# Editing a minibinder against a bacterial nucleotidyltransferase domain

Our target is a bacterial protein containing a nucleotidyltransferase domain. The site combines a helix, a neighbouring sheet and nearby loops, and our 76-residue minibinder meets it mainly through helices 3 and 4.

The target: MDQREAIIIAQQYVDLVNQIYPVKQAFLFGSFAKGNSHLDSDIDIALVLDRSEDIMEKQIAMMKLRRNIDLRIEPHPFIVQDFQSSNPVAHEIMKYGIEIGKVAA

The starting binder: MEFLTEEDREVVRRAFGESSEEVARRLDALLRRLRAGGGSKSERRFFLFRFLVRAFNPDDDEGEEAAAAVLRVIAQ

Folding the sequences together gives this model.
């Protein structure tokens, strides 16, 4: 699977999640975003959410939702307040990730 | 000092069965490093989730539920 296919899968997944939990921004990151993926690579997706309530339960629900799209998906929700350049994980995603658009619906 | 309580270890044991001791050791080591590194709760949740999701076969519904159970107890 190449980066183009990973983006299509990520878009399908983000659209599904957004029907349940409003998604402010989303990014494909990790090996597919960097173009160095291999056969066993995960499809790493960051999902930025407005509301912090039950973030752990939302992440668990997102993990289960991947079964409807692709089992390689590894979803990582962030609240907006944590998705800042002071957070090293968020900084790397903002710098090297590929933003997944909602407008394409 | 160990970061996993006996109650935490019981959850891991129920969730991962025969591999539970290996998972518990790796999880305790991860938690120790994450707390020593001074990272935010968001950073810790990120790495804990990645560890737990990768500890089971993605085709395994029972493995997913096990990871969820451990995540609810330990990552709070």
């Amino acid at each position: 699977m190449d980066q183009r296919e990973a983006i299509i899968i990520a878009q399908q997944y983000v659209d599904l999640v957004n029907q349940i939990y409003p998604v402010k921004q989303a990014f494909l990151f990790g090996s597919f975003a960097k173009g160095n993926s291999h056969l066993d690579s995960d499809i790493d997706i960051a999902l930025v959410l407005d509301r912090s309530e039950d973030i752990m339960e939302k992440q668990i629900a997102m993990m289960k939702l991947r079964r409807n799209i692709d089992l390689r998906i590894e979803p990582h929700p962030f609240i907006v307040q944590d998705f800042q350049s002071s957070n090293p994980v968020a900084h790397e995603i903002m710098k090297y990730g590929i933003e997944i658009g909602k407008v394409a619906a | 000092m160990e970061f996993l309580t006996e109650e935490d270890r019981e959850v891991v044991r129920r969730a991962f069965g025969e591999s539970s001791e290996e998972v518990a050791r790796r999880l305790d080591a991860l938690l120790r490093r994450l707390r020593a590194g001074g990272g935010s709760k968001s950073e810790r949740r990120f790495f804990l989730f990645r560890f737990l999701v990768r500890a089971f076969n993605p085709d395994d519904d029972e493995g997913e539920e096990a990871a969820a159970a451990v995540l609810r107890v330990i990552a709070q």

All structures and binding effects here are computed, not measured. Each trial edits the best design so far, the template. Edited residues are always the binder's, and their contact partners the target's.

## The sheet and the helix beside it

We begin with Phe46Ile+Phe49Leu. Phe46 rests against target Phe29, His76, Phe78 and Val89, and Phe49 against Gln59, Met63, Pro75 and His76. This variant's predicted binding is far weaker than the template's. No reliable pose emerges, perhaps because smaller aliphatic side chains cannot replace both broad rings.

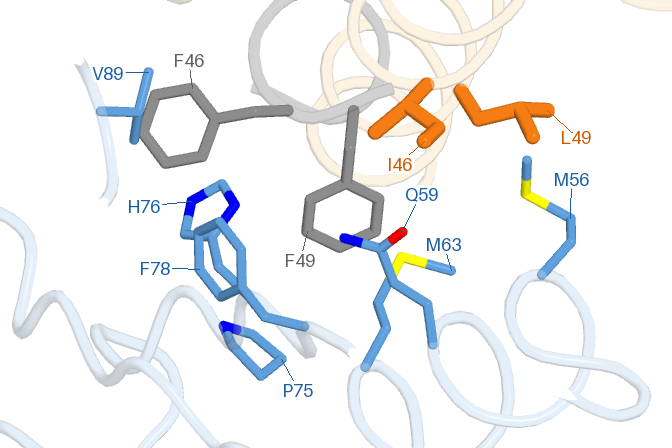
Phe46Ile+Phe49Leu, laid onto the earlier pose near Met63, His76 and Phe78, with old side chains gray, new ones orange and target residues blue. In every panel, a dashed line is a polar contact in that particular model; the text counts only contacts that most of the models share.

Consider Arg50Lys+Glu64Ile. Arg50 only grazes Glu74 and His76, while Glu64 touches Met63 and pairs with Arg66 and Arg67. Predicted binding improves greatly, and this becomes the template. Lys50 forms salt bridges with Asp44 and Glu74, and Ile64 lies against Met63 and Lys64. Better charge pairing or hydrophobic contact could be responsible; we cannot separate them.

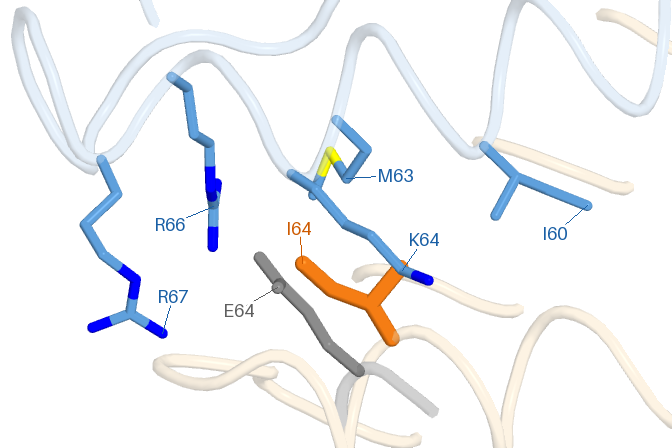
Glu64Ile beside target Met63, Lys64, Arg66 and Arg67.

Phe47Met replaces a ring that leans on Val89. The predicted affinity declines. Methionine scarcely reaches the valine, suggesting that a rigid ring covers it better.

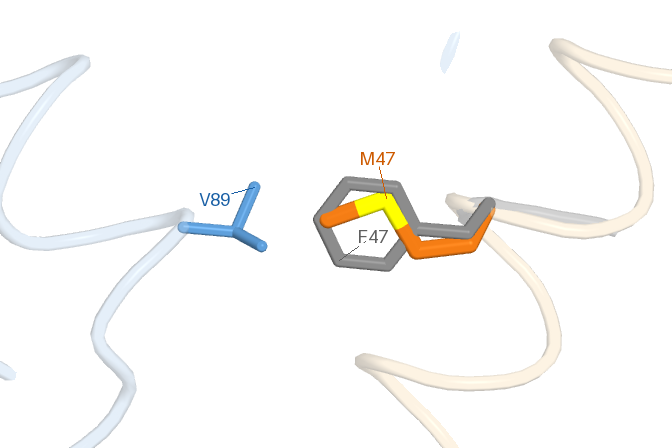
Phe47Met beside target Val89.

Ala68Met enlarges a residue facing Ile60. After this edit, we expect a loss in affinity. Methionine adds contact with Gln59, but binder Arg45 leaves Ile55, so the bulk may disturb the fit.

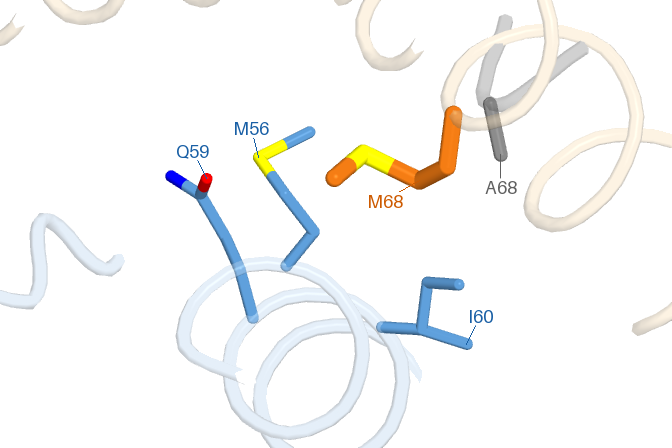
Ala68Met near target Gln59 and Ile60.

Next is Leu31Lys+Lys50Arg. Leu31, in helix 2, has no lasting target contact; Lys50 bridges Asp44 and Glu74. Computed binding comes out far weaker. Arginine keeps Glu74 but loses Asp44. Lys31 still has no lasting partner, though its charge might unsettle the binder's fold.

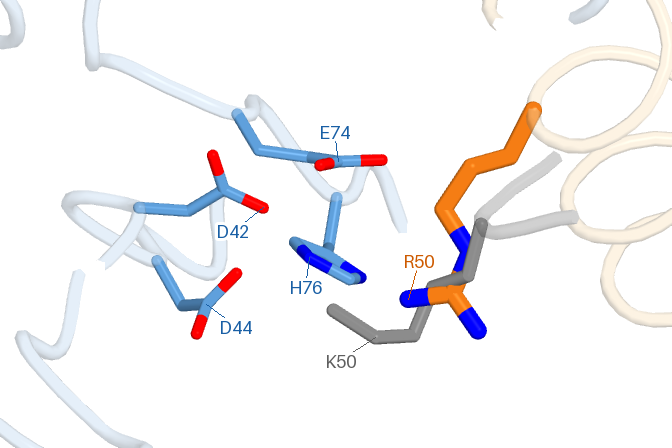
Lys50Arg near target Asp44, Glu74 and His76.

## Around the rim

In Arg54Lys+Arg72Lys, the original Arg54 brushes Asp42, while Arg72 touches Met56 and pairs with Glu57. The prediction classes this pair as strongly affinity-reducing. Both lysines make salt bridges, with Asp42 and Glu57 respectively, but position 72 loses Met56. Charge pairing alone seems insufficient.

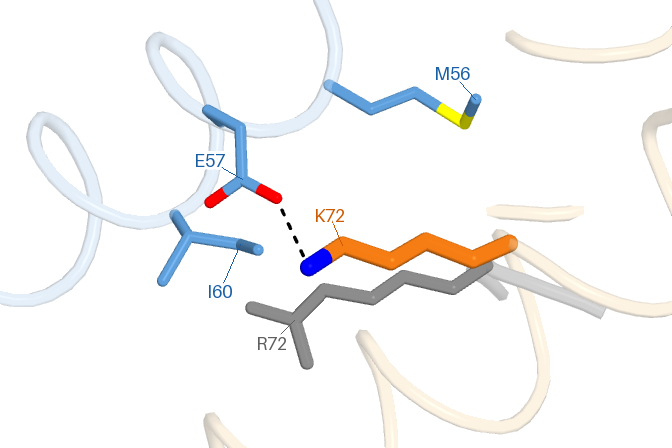
Arg72Lys near target Met56 and Glu57.

Glu43Asp+Arg72Asn shortens Glu43, which lies against Pro88, and that same arginine. This variant's modelled binding is far weaker than the template's. Asp43 hydrogen-bonds to Asn87 and touches Val89, but Asn72 loses Glu57 and hardly reaches Met56. Lost reach at either position could matter.

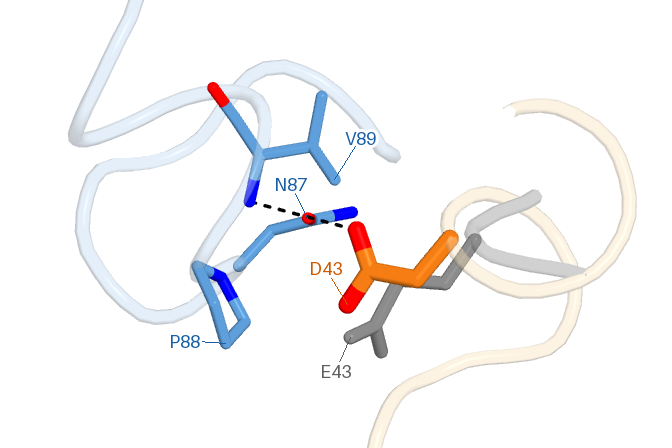
Glu43Asp near target Asn87, Pro88 and Val89.

Consider Asp8Ala, in helix 1, where the aspartate has no persistent target contact. It improves predicted binding and joins the template. Alanine has no such contact either, so the interface offers no explanation; its preference for helices might steady the binder.

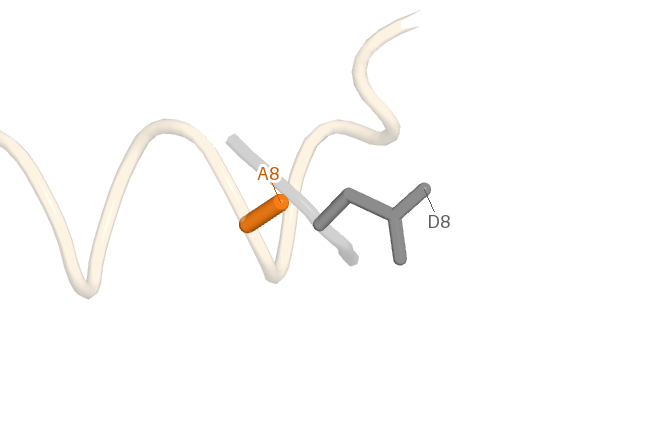
Asp8Ala, with no target residue close enough to draw.

Ser42Thr+Phe49Leu changes the serine against Asp82 and the ring now against Gln59 and Met63. Predicted affinity declines sharply. Thr42 gains Phe78 and a hydrogen bond to Asp82, while Leu49 touches Gln59 and His76 but loses Met63. Leu49 has now appeared in two unfavorable pairs, which makes it a suspect, though never tested alone.

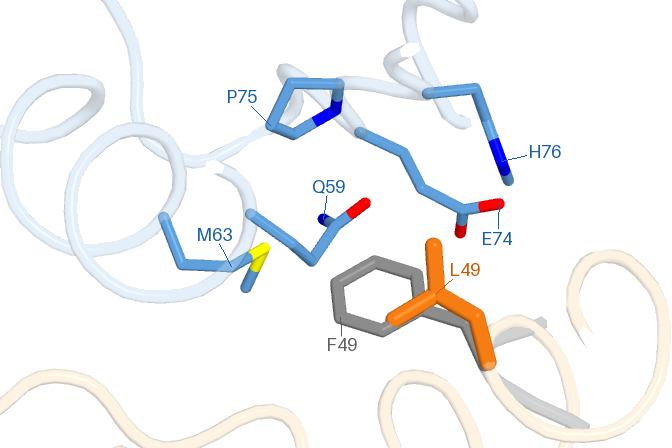
Phe49Leu near target Gln59, Met63 and His76.

Pro58Glu alters the loop between helices 3 and 4, where the proline's backbone hydrogen-bonds to Arg66. We expect a large loss in affinity. Glutamate finds no stable partner, and binder Phe46 loses Phe29. Proline's rigidity may help position both helices.

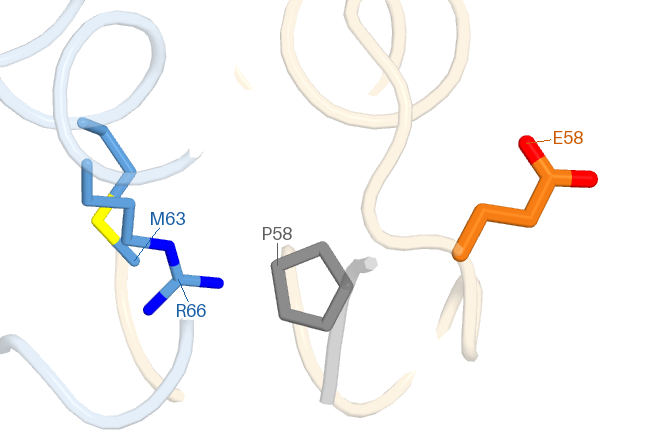
Pro58Glu near target Met63 and Arg66.

Now take Ser42Glu+Asp61Tyr. Ser42 touches Asp82; Asp61 touches Lys64 and pairs with Arg67. Computed binding comes out far weaker. Glu42 puts negative charge beside Asp82, and Tyr61 keeps its neighbours but forfeits the salt bridge. Either change could cost affinity.

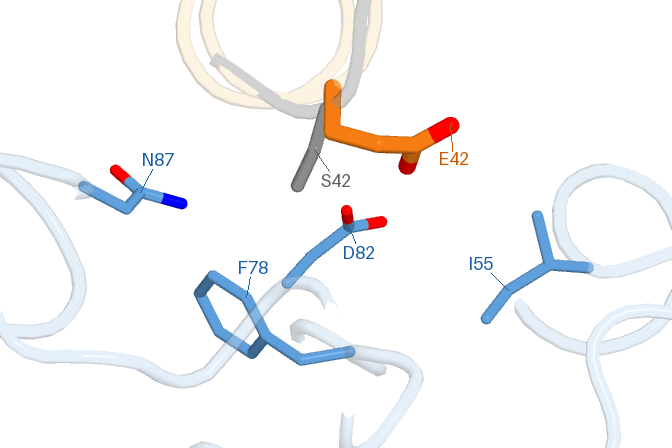
Ser42Glu near target Asp82 and Asn87.

## Along helices 3 and 4

Lys50Tyr replaces the lysine bridging Asp44 and Glu74. The prediction classes it as strongly affinity-reducing. The binder has no dependable pose, probably because a bulky neutral ring cannot satisfy those carboxylates.

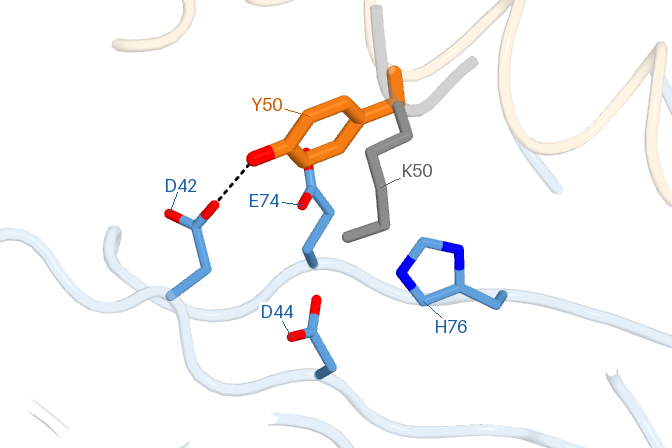
Lys50Tyr near target Asp44 and Glu74.

Ala75Met lengthens a helix 4 residue that just grazes Met56. This variant's predicted binding is stronger, and it becomes the template. Met75 settles against Met56, plausibly filling a gap with hydrophobic contact.

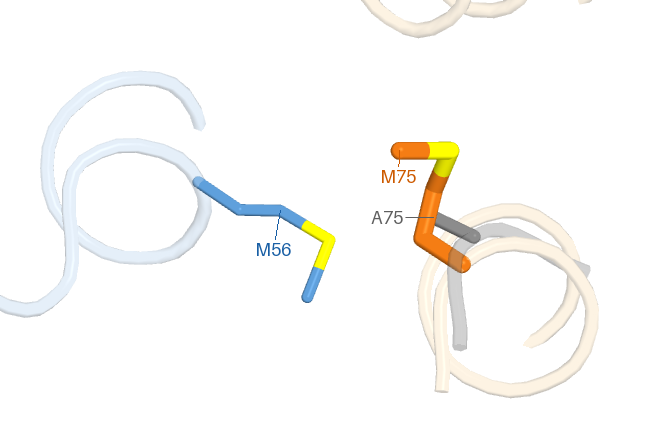
Ala75Met beside target Met56.

Consider Phe46Leu+Pro58Gly, which replaces the ring among Phe29, His76, Phe78 and Val89, and the proline bonded to Arg66. Predicted binding worsens greatly. Leu46 retains only His76, and Gly58 hardly meets Arg66. An underfilled pocket and a looser loop may both contribute.

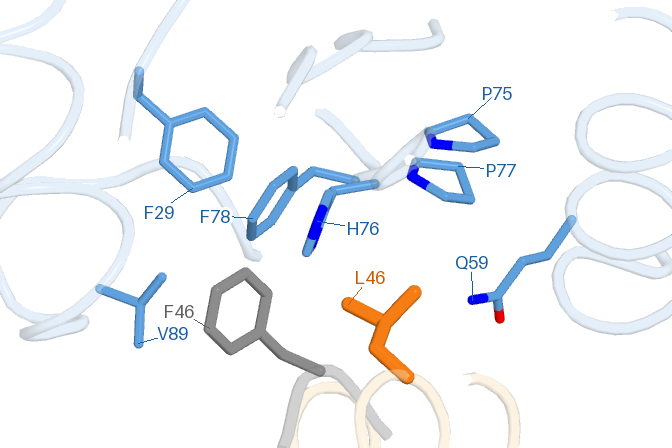
Phe46Leu near target Phe29, His76, Phe78 and Val89.

Phe47Met+Lys50Ser changes the ring on Val89 and the lysine between Asp44 and Glu74. Predicted affinity falls steeply. Met47 again only skims Val89, while Ser50 offers just a hydrogen bond to Glu74. The loss exceeds that of Phe47Met on an earlier template, suggesting the missing charge adds to it.

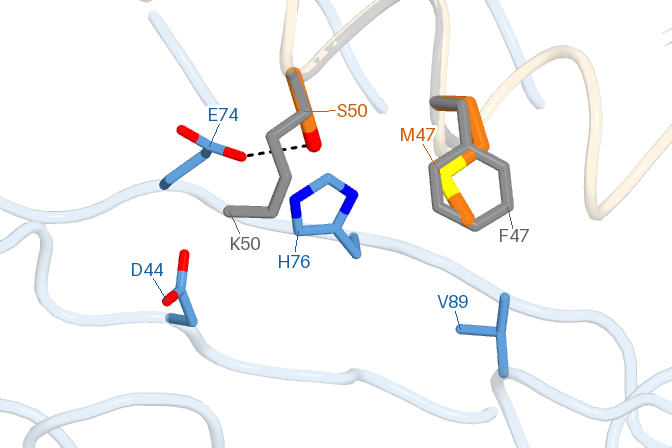
Phe47Met+Lys50Ser near target Asp44, Glu74 and Val89.

Arg45Ile replaces a side chain that lies along Ile55 and Met56 and hydrogen-bonds to Gln59 and the Pro77 backbone. We expect a large loss in affinity. Isoleucine touches Met56 and Gln59 without those bonds, and the pose shifts. Arginine apparently helps hold the binder in register.

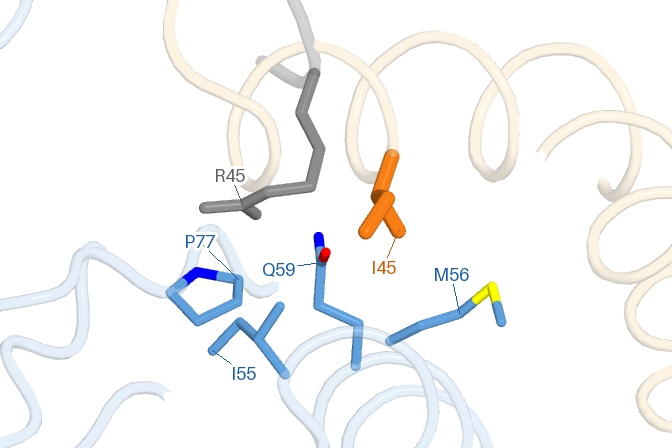
Arg45Ile near target Ile55, Met56, Gln59 and Pro77.

Arg45His+Ile64Ala changes that arginine and the isoleucine against Met63 and Lys64. Computed binding comes out far weaker. His45 keeps only the Gln59 hydrogen bond, and Ala64 makes glancing contact with Ile60 and Met63. Both may be too short.

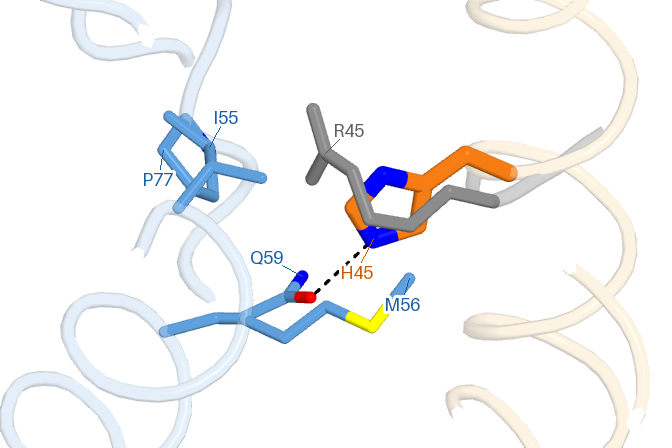
Arg45His near target Ile55, Met56, Gln59 and Pro77.

## What this target wants

The best design carries Asp8Ala+Arg50Lys+Glu64Ile+Ala75Met. Its modelled interface is confident, and its predicted binding far stronger than the starting binder's.

Its sequence: MEFLTEEAREVVRRAFGESSEEVARRLDALLRRLRAGGGSKSERRFFLFKFLVRAFNPDDDEGIEAAAAVLRVIMQ

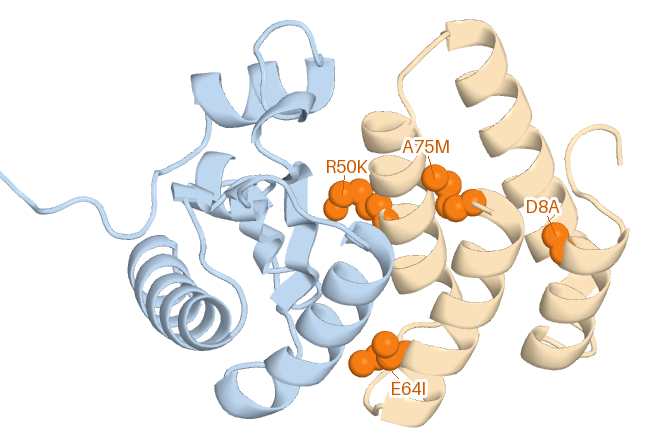
The final complex, target pale blue and binder pale orange, with side chains that differ from the start as orange spheres.

On binder helix 3, the predictions favor aromatic rings at 46, 47 and 49, covering the surface from target Phe29 and Val89 across to Met63, although only Phe47 was edited alone. They favor arginine at 45, spanning target helix and strand, and lysine at 50, facing target Asp44 and Glu74. The binder's loop does best with proline at 58.

On helix 4, they favor methionine at 75 against target Met56 and a small alanine at 68. Evidence from paired edits also supports binder Ile64 against target Met63, and binder Asp61 and Arg72 opposite target Arg67 and Glu57. Away from the interface, alanine is preferred to aspartate at binder position 8.

The predictions argue against removing the charge at 50, shortening Arg45, crowding position 68 and, more tentatively, shrinking the central rings or placing an acid beside target Asp82.